Fitting a minibinder to a Streptomyces cyclic nucleotide-binding protein

A tyrosine, whose ring offers both a flat surface and a hydroxyl for hydrogen bonding, stands on a helix beside a stretch of hydrophobic side chains. This is the site on our target, a cyclic nucleotide-binding domain-containing protein from Streptomyces.

The target sequence is: MTGWPLLLDTLPQVQRDRLFTLADERDFRAGSTLFDEGGVADRFWLIRSGEVALDVYVPGRRAQVVETLGPRQQLGWSWIFPPYRWHLGARALGPVRTWEFPAAEVRELCMADTELGYELMLRCAALIADRLQATRLRLLDLYTPQGSVPS

The starting binder, 90 residues long, is: SNIYEKYFIAVLKFLIEILQKRIKESDGEDSEEDKKLLEALIELMIEVFEEGGGDKDIVKEILQFVKNVAKDSGDDELLKYVEKLRKKLN

A model of the two together, with the target as the first chain:
Amino acid sequence: MTGWPLLLDTLPQVQRDRLFTLADERDFRAGSTLFDEGGVADRFWLIRSGEVALDVYVPGRRAQVVETLGPRQQLGWSWIFPPYRWHLGARALGPVRTWEFPAAEVRELCMADTELGYELMLRCAALIADRLQATRLRLLDLYTPQGSVPS
Amino acid sequence: SNIYEKYFIAVLKFLIEILQKRIKESDGEDSEEDKKLLEALIELMIEVFEEGGGDKDIVKEILQFVKNVAKDSGDDELLKYVEKLRKKLN
Repeated sequence: MTGWPLLLDTLPQVQRDRLFTLADERDFRAGSTLFDEGGVADRFWLIRSGEVALDVYVPGRRAQVVETLGPRQQLGWSWIFPPYRWHLGARALGPVRTWEFPAAEVRELCMADTELGYELMLRCAALIADRLQATRLRLLDLYTPQGSVPS
Repeated sequence: SNIYEKYFIAVLKFLIEILQKRIKESDGEDSEEDKKLLEALIELMIEVFEEGGGDKDIVKEILQFVKNVAKDSGDDELLKYVEKLRKKLN
């Protein structure tokens, strides 16, 4: 199968199956709100289809879209660290289908099954590092003994 | 600052917690690779801070977090390293 969310693309099957015991399918209609900035970050999503706009509140103005997420991407990162509050808002641009995960149970699973927890969080780090370009190069060096040496 | 920098640090902290738990569960004897990974993640976190000119409040939280991990794991060399970094940043 070639359509896995990027988070899960190389996760061993056993670990993927364990994680998916926590998942529900959740759909959003065009224009609906997935979450608001400042709300409780008690879940996250892997996007199966559709697009989600991430936005920031600007006093006296419309929320400003800062990024758009699409299929195979993870929606929601603020659930990972206290105080577990969304740093951005999220709106469905059209119909969106997701796998939805309860944050607390995923955190508990990561600590109960530390092999799964390590692999999952490492993949979260890699996805985030793509946005931080320099740190991605460092992270790749950790996993490639003869890592590339950019000149 | 960049929100993905905050997310990245948060995920590294979680990875460190996971590795610390693995080290404790293995009684430390079969955990040498996990200890190397733990040190590598801490060095990566410091590198991100140095390169990004990171928020000092976030850095203080990270250093306190790593200090707690070092105490829980009984890693006196890590504890000394963290304290040296704390003093350097003040």

Every structure here, and every verdict on whether binding rises, falls or holds, is computed rather than measured. The binder lays its first helix along the site, from Tyr4 near the target's Glu67 to Arg22 at the target's Thr114. Each candidate makes one or more swaps in the parent, the best binder so far.

Would swapping glutamate 47 to glutamine give a stronger or a weaker candidate? Neither; predicted binding seems equivalent. This second-helix glutamate forms a salt bridge with the target's Arg138, while neutral glutamine has no lasting partner. The bridge appears dispensable, and the parent stays.

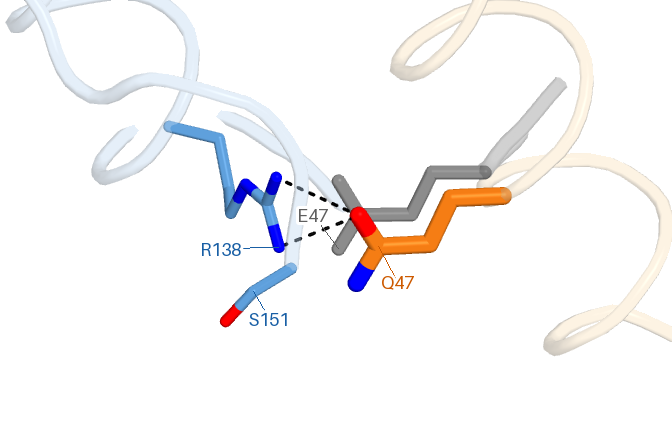
Glutamate 47 to glutamine, with the old side chain gray, the new one orange and the target's Arg138 and Ser151 blue. In every panel, a dashed line is a polar contact in that particular model; the discussion ignores those that don't recur across predictions.

Do leucine 19 to methionine, lysine 21 to arginine, arginine 22 to tyrosine and valine 48 to phenylalanine favour binding or disfavour it? Neither, the prediction suggests. The three first-helix replacements keep their target partners, Tyr118, Met111 and Thr114, and arginine donates a hydrogen bond to the Met111 backbone as lysine does. The binder's position 48 leaves the target's Thr135 and only grazes Ala134. None of these swaps is kept.

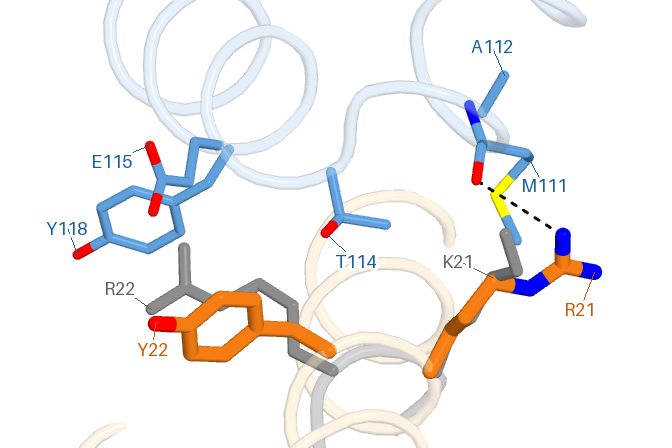
Lysine 21 to arginine and arginine 22 to tyrosine, with the target's Met111, Thr114 and Tyr118.

Would tyrosine 7 to arginine compromise the binder's hold? Unlikely; the modelled hold stays about the same, and the parent stands. Arginine's long stem can cover hydrophobic surface, and it still meets the target's Trp77 and Ile128. It loses the target's Phe81, but the binder's Lys13 and Glu17 now reach that ring, perhaps compensating.

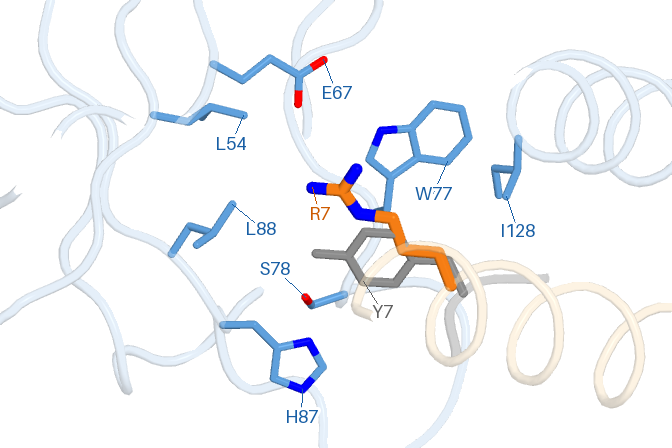
Tyrosine 7 to arginine, with the target's Trp77, His87 and Ile128.

Does binding survive tyrosine 7 to serine, valine 11 to phenylalanine, lysine 21 to phenylalanine and leucine 37 to tyrosine intact? No, it is predicted to weaken greatly. The binder cannot be placed reliably, so there are no new contacts to read. The parent's Val11 nestles among the target's Ile80, Met121, Cys124 and Ala125, where a ring may not fit, but any of the swaps could contribute.

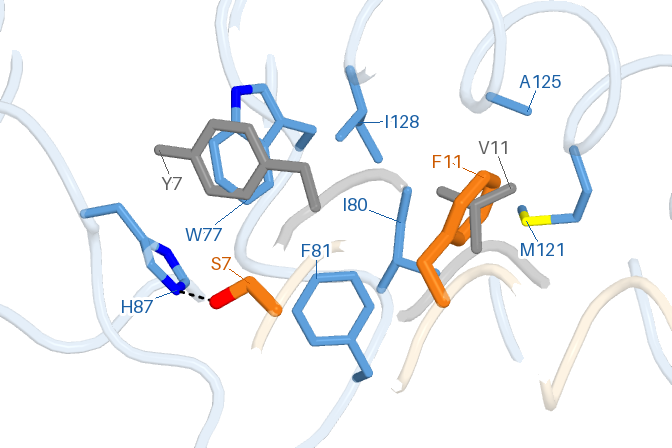
Valine 11 to phenylalanine and tyrosine 7 to serine, with the target's Trp77, Ile80, Met121 and Ala125.

Would a candidate with lysine 6 to isoleucine, tyrosine 7 to histidine, leucine 12 to phenylalanine and alanine 40 to lysine bind better or worse than the parent? Better, by prediction, and it becomes the parent. Binder positions 6 and 7 give up the target's Phe81, which the binder's Lys13, Glu17 and Phe65 take over. Both replacements touch the target's His87, and the histidine retains Trp77 and Ile128. The binder's Phe12 just brushes the target's Leu139, and its Lys40 skims the target's Asp141 and Leu142. No single swap can claim the gain.

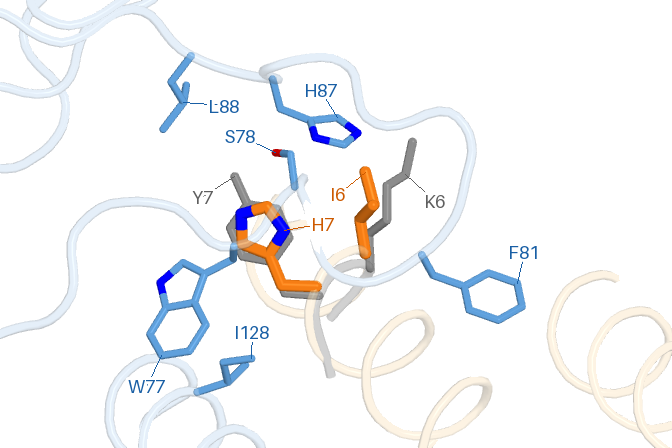
Tyrosine 7 to histidine and lysine 6 to isoleucine, with the target's Trp77, Phe81 and His87.

Would glutamate 50 to lysine make a stronger or a weaker candidate? Neither; it is computed to be equivalent and is set aside. Neither side chain engages the target steadily from this second-helix position, which probably explains why reversing the charge matters so little.

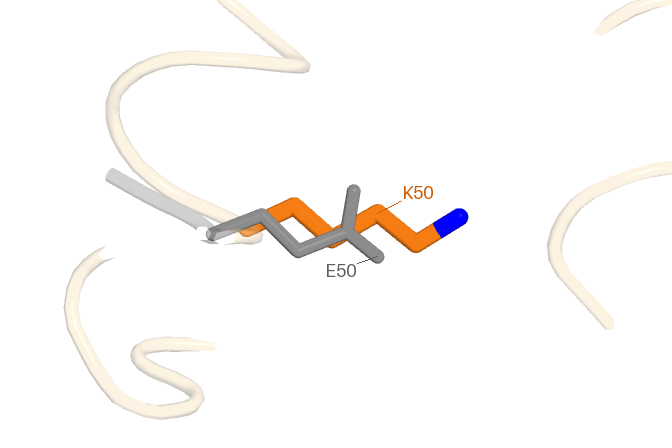
Glutamate 50 to lysine, with no target residue near enough to draw.

Do tyrosine 4 to aspartate, glutamate 5 to glutamine, phenylalanine 8 to leucine and leucine 37 to histidine favour binding or disfavour it? Neither, as modelled, so the parent remains. Binder position 4 trades a hydrogen bond to the target's Glu67 for a salt bridge to its Arg131, while positions 5 and 8 keep their packing. The binder's His37 adds a hydrogen bond to the target's Tyr118. Gains and losses may cancel.

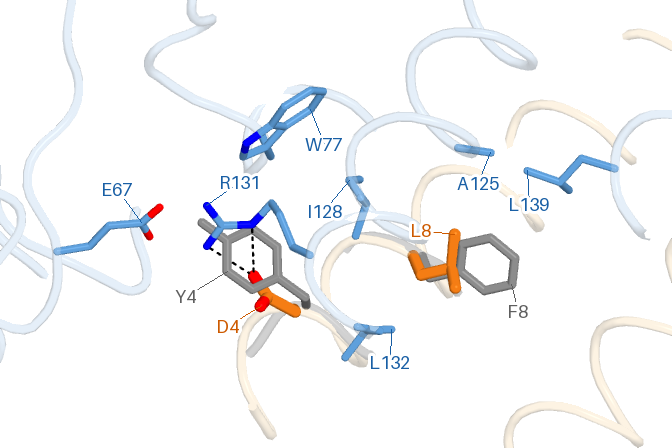
Tyrosine 4 to aspartate and phenylalanine 8 to leucine, with the target's Glu67, Ile128 and Arg131.

Would leucine 41 to histidine compromise the hold? Unlikely; the hold is predicted to tighten, and this candidate becomes the parent. From the second helix, leucine scarcely reaches the target's Leu142. Histidine instead rests against the target's Tyr118 and forms a hydrogen bond with it. A polar ring suits both the tyrosine's ring and its hydroxyl, a plausible reason why this lone swap helps.

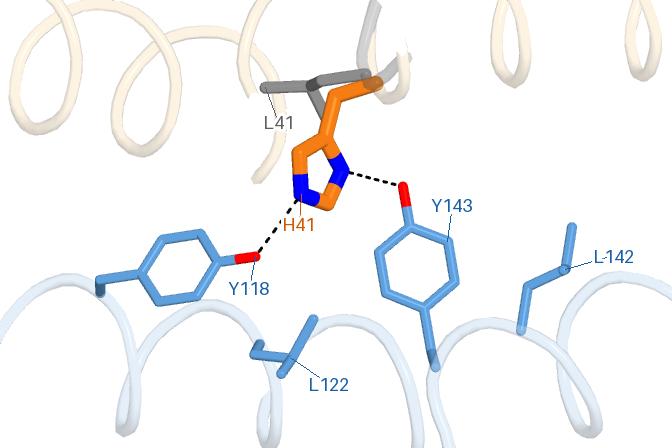
Leucine 41 to histidine, with the target's Tyr118, Leu122 and Leu142.

Does binding survive histidine 7 to alanine, phenylalanine 14 to proline, glutamate 17 to leucine and glutamate 51 to lysine intact? No, predicted binding falls sharply. The binder's Phe14 spans the target's Ile80, Arg107, Cys110, Met111 and Met121, and proline loses the middle three. Proline also lacks the backbone hydrogen that a helix needs. It is the natural suspect, though the new alanine also loses the target's His87 and the leucine hardly reaches its Phe81.

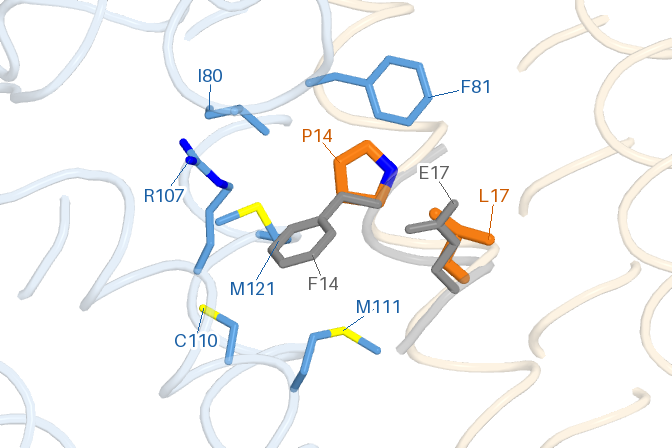
Phenylalanine 14 to proline and glutamate 17 to leucine, with the target's Phe81, Arg107, Cys110 and Met111.

Would isoleucine 6 to tyrosine, alanine 10 to asparagine, isoleucine 18 to phenylalanine and arginine 22 to asparagine leave binding better or worse? Far worse than the parent's, in the prediction. The new tyrosine forms a hydrogen bond with the target's His87, but the binder shifts and its Val11 loses the target's Met121 and Cys124. Perhaps phenylalanine is too bulky where isoleucine lies against the target's Gly117, though that swap is not tested alone.

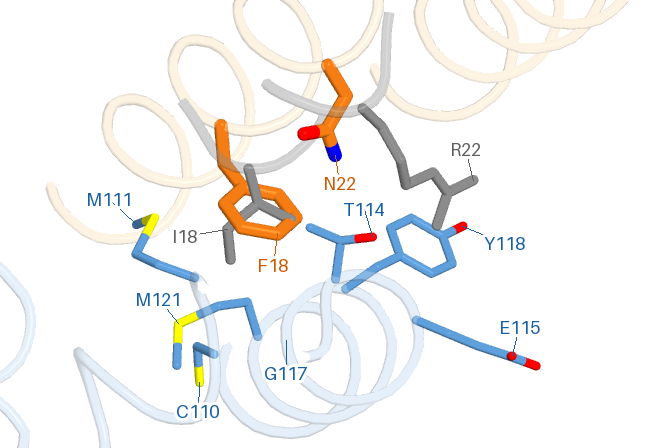
Isoleucine 18 to phenylalanine and arginine 22 to asparagine, with the target's Thr114, Gly117 and Tyr118.

Would glutamate 47 to leucine yield a stronger or a weaker candidate? Neither; expected binding is much the same, and the swap is dropped. In this parent the glutamate has no settled target partner. Leucine finds the target's Leu142, a hydrophobic match, while the binder's Glu5 loses a salt bridge to the target's Arg136.

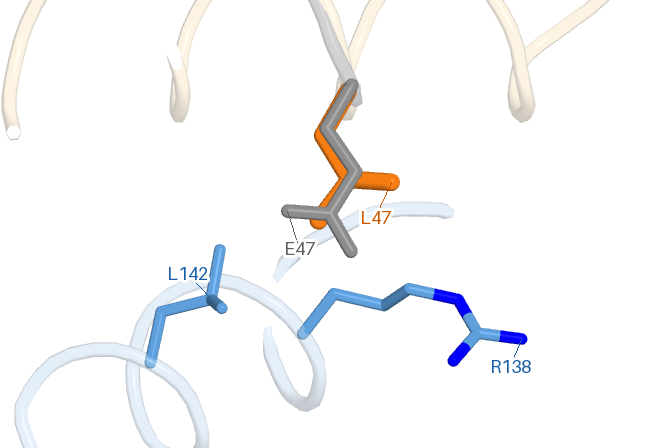
Glutamate 47 to leucine, with the target's Arg138 and Leu142.

Does valine 11 to leucine favour binding or disfavour it? Disfavours it, by prediction. The longer side chain reaches the target's Trp77 and Ile128 but leaves Met121, and the binder's Tyr4 no longer packs against the target's Glu67. Both side chains are hydrophobic, so shape is the likely issue: this spot seems to fit compact valine closely.

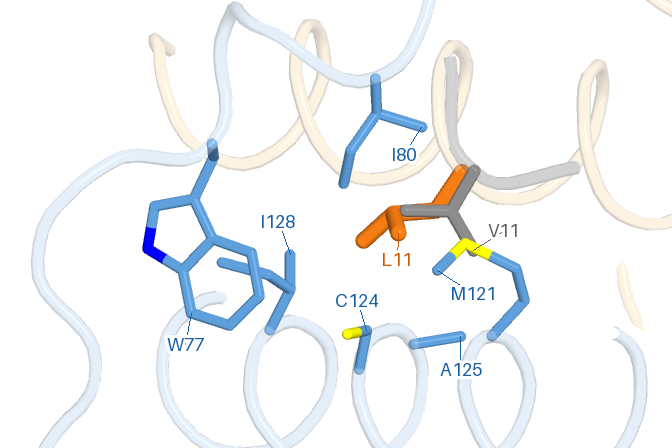
Valine 11 to leucine, with the target's Ile80, Met121, Cys124 and Ala125.

Would glutamate 47 to tryptophan compromise the hold? Unlikely; the computed hold stays about level, and the parent is retained. The broad ring lies against the target's Arg136 and Arg138, where glutamate makes no steady contact. Aromatic rings often pair well with arginine, but here the added contact brings no evident benefit.

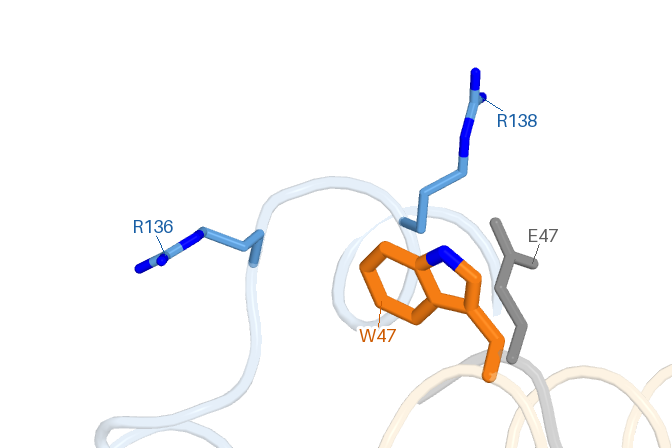
Glutamate 47 to tryptophan, with the target's Arg136 and Arg138.

Does binding survive phenylalanine 8 to asparagine, phenylalanine 14 to tryptophan, glutamate 17 to arginine and arginine 22 to glutamate intact? No, a large loss is predicted. No trustworthy arrangement of the complex emerges, so explanations are tentative. Polar asparagine may suit the target's Ala125 and Ile128 poorly, and tryptophan may overfill the space that the binder's Phe14 occupies.

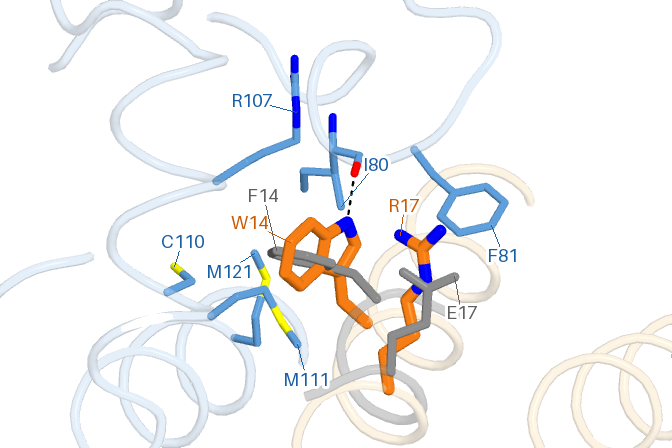
Phenylalanine 14 to tryptophan and glutamate 17 to arginine, with the target's Ile80, Phe81 and Met111.

Would a candidate with tyrosine 4 to arginine, phenylalanine 8 to tryptophan, valine 11 to threonine and glutamate 47 to proline bind better or worse? Much worse than the parent, as modelled. Arginine makes a salt bridge with the target's Glu67 but approaches its like-charged Arg131, and tryptophan adds a hydrogen bond to the target's Ala125 backbone. Threonine brings a hydroxyl into valine's hydrophobic seat and loses the target's Met121, while proline may distort the second helix. The blame cannot be apportioned.

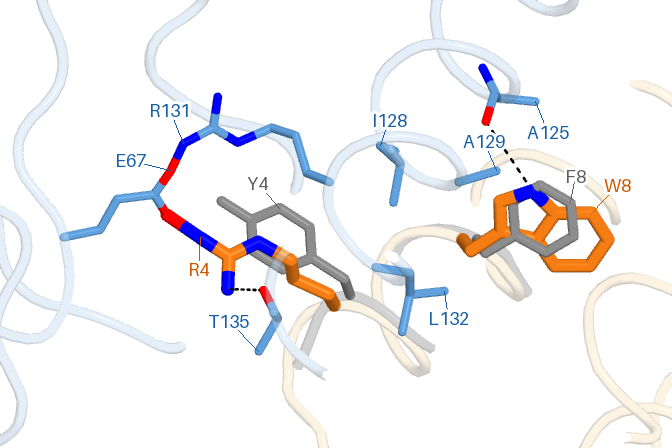
Tyrosine 4 to arginine and phenylalanine 8 to tryptophan, with the target's Glu67, Ala125 and Arg131.

Would tyrosine 4 to leucine make a stronger or a weaker candidate? Neither; it is predicted to match the parent, which stays. Leucine gives up the target's Ile128 and the hydrogen bond to Glu67 but still rests on Arg131 and Leu132. That bond therefore seems optional.

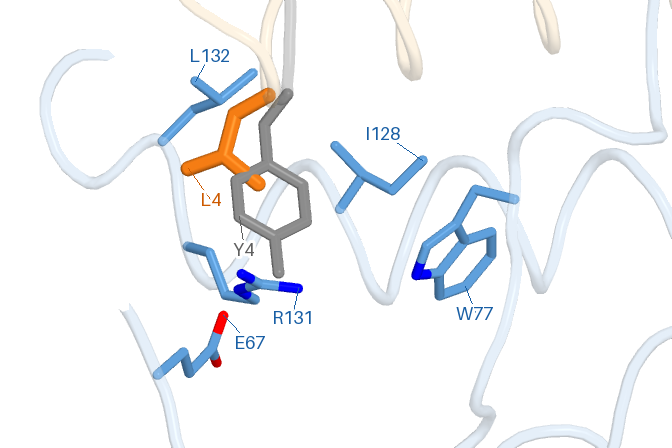
Tyrosine 4 to leucine, with the target's Glu67, Arg131 and Leu132.

Do alanine 10 to methionine, leucine 15 to phenylalanine, glutamate 47 to aspartate and glutamate 51 to arginine favour binding or disfavour it? Neither, the calculation suggests, and none is carried forward. Methionine extends over the target's Ser78, Phe81 and His87, and phenylalanine adds its Leu122, while the other two make little or no contact. The binder's His41 loses its hydrogen bond to the target's Tyr118, possibly offsetting the extra packing.

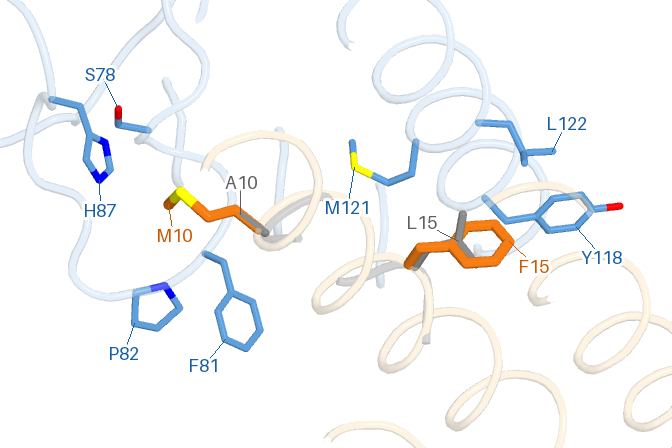
Leucine 15 to phenylalanine and alanine 10 to methionine, with the target's Phe81, Tyr118 and Leu122.

Would isoleucine 9 to valine, leucine 19 to isoleucine, glutamine 20 to lysine and aspartate 76 to lysine compromise the hold? Yes, it is expected to loosen. Of these binder positions only 19 touches the target, meeting Tyr118 before and after. Elsewhere the binder's His7 loses the target's His87 and its Ile3 gains the target's Leu88, but the contacts do not clearly explain the decline.

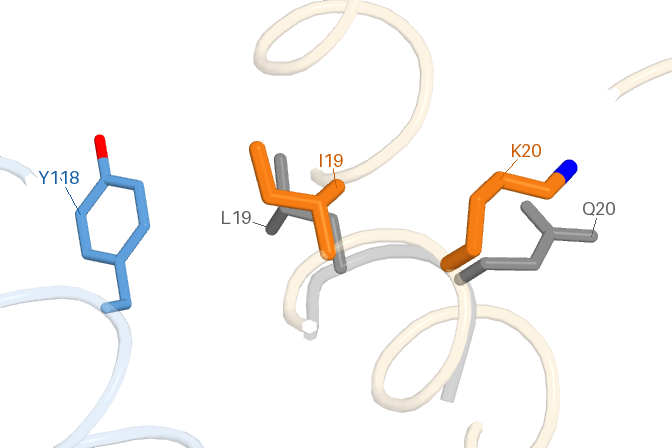
Leucine 19 to isoleucine and glutamine 20 to lysine, with the target's Tyr118.

The best design overall carries lysine 6 to isoleucine, tyrosine 7 to histidine, leucine 12 to phenylalanine, alanine 40 to lysine and leucine 41 to histidine. It is predicted to bind better than the start, with a confidently modelled interface.

Its sequence is: SNIYEIHFIAVFKFLIEILQKRIKESDGEDSEEDKKLLEKHIELMIEVFEEGGGDKDIVKEILQFVKNVAKDSGDDELLKYVEKLRKKLN

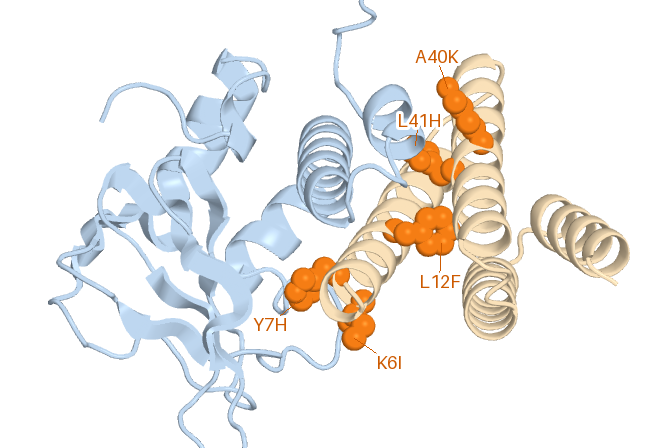
The whole final complex, with the target pale blue, the binder pale orange and the side chains that differ from the start as orange spheres.

What does this target want from a binder? The predictions favour an unbroken first helix with closely fitted hydrophobic side chains: compact Val11 against the target's Met121 and Cys124, Phe14 between the target's Ile80 and Met111, and Ile18 over the target's Gly117, supported by the binder's Phe8 and Leu15. Of these, only position 11 is tested alone. They also favour a polar ring at binder position 41, where histidine pairs with the target's Tyr118.

Binder positions 4, 7, 47 and 50 accept quite different side chains, and an extra contact or salt bridge does not by itself promise a gain. The predictions argue against enlarging binder position 11 and, less certainly because the swaps come in groups, against a polar residue at 8 or 11, a bulkier side chain at 14 or 18, and proline within the helices.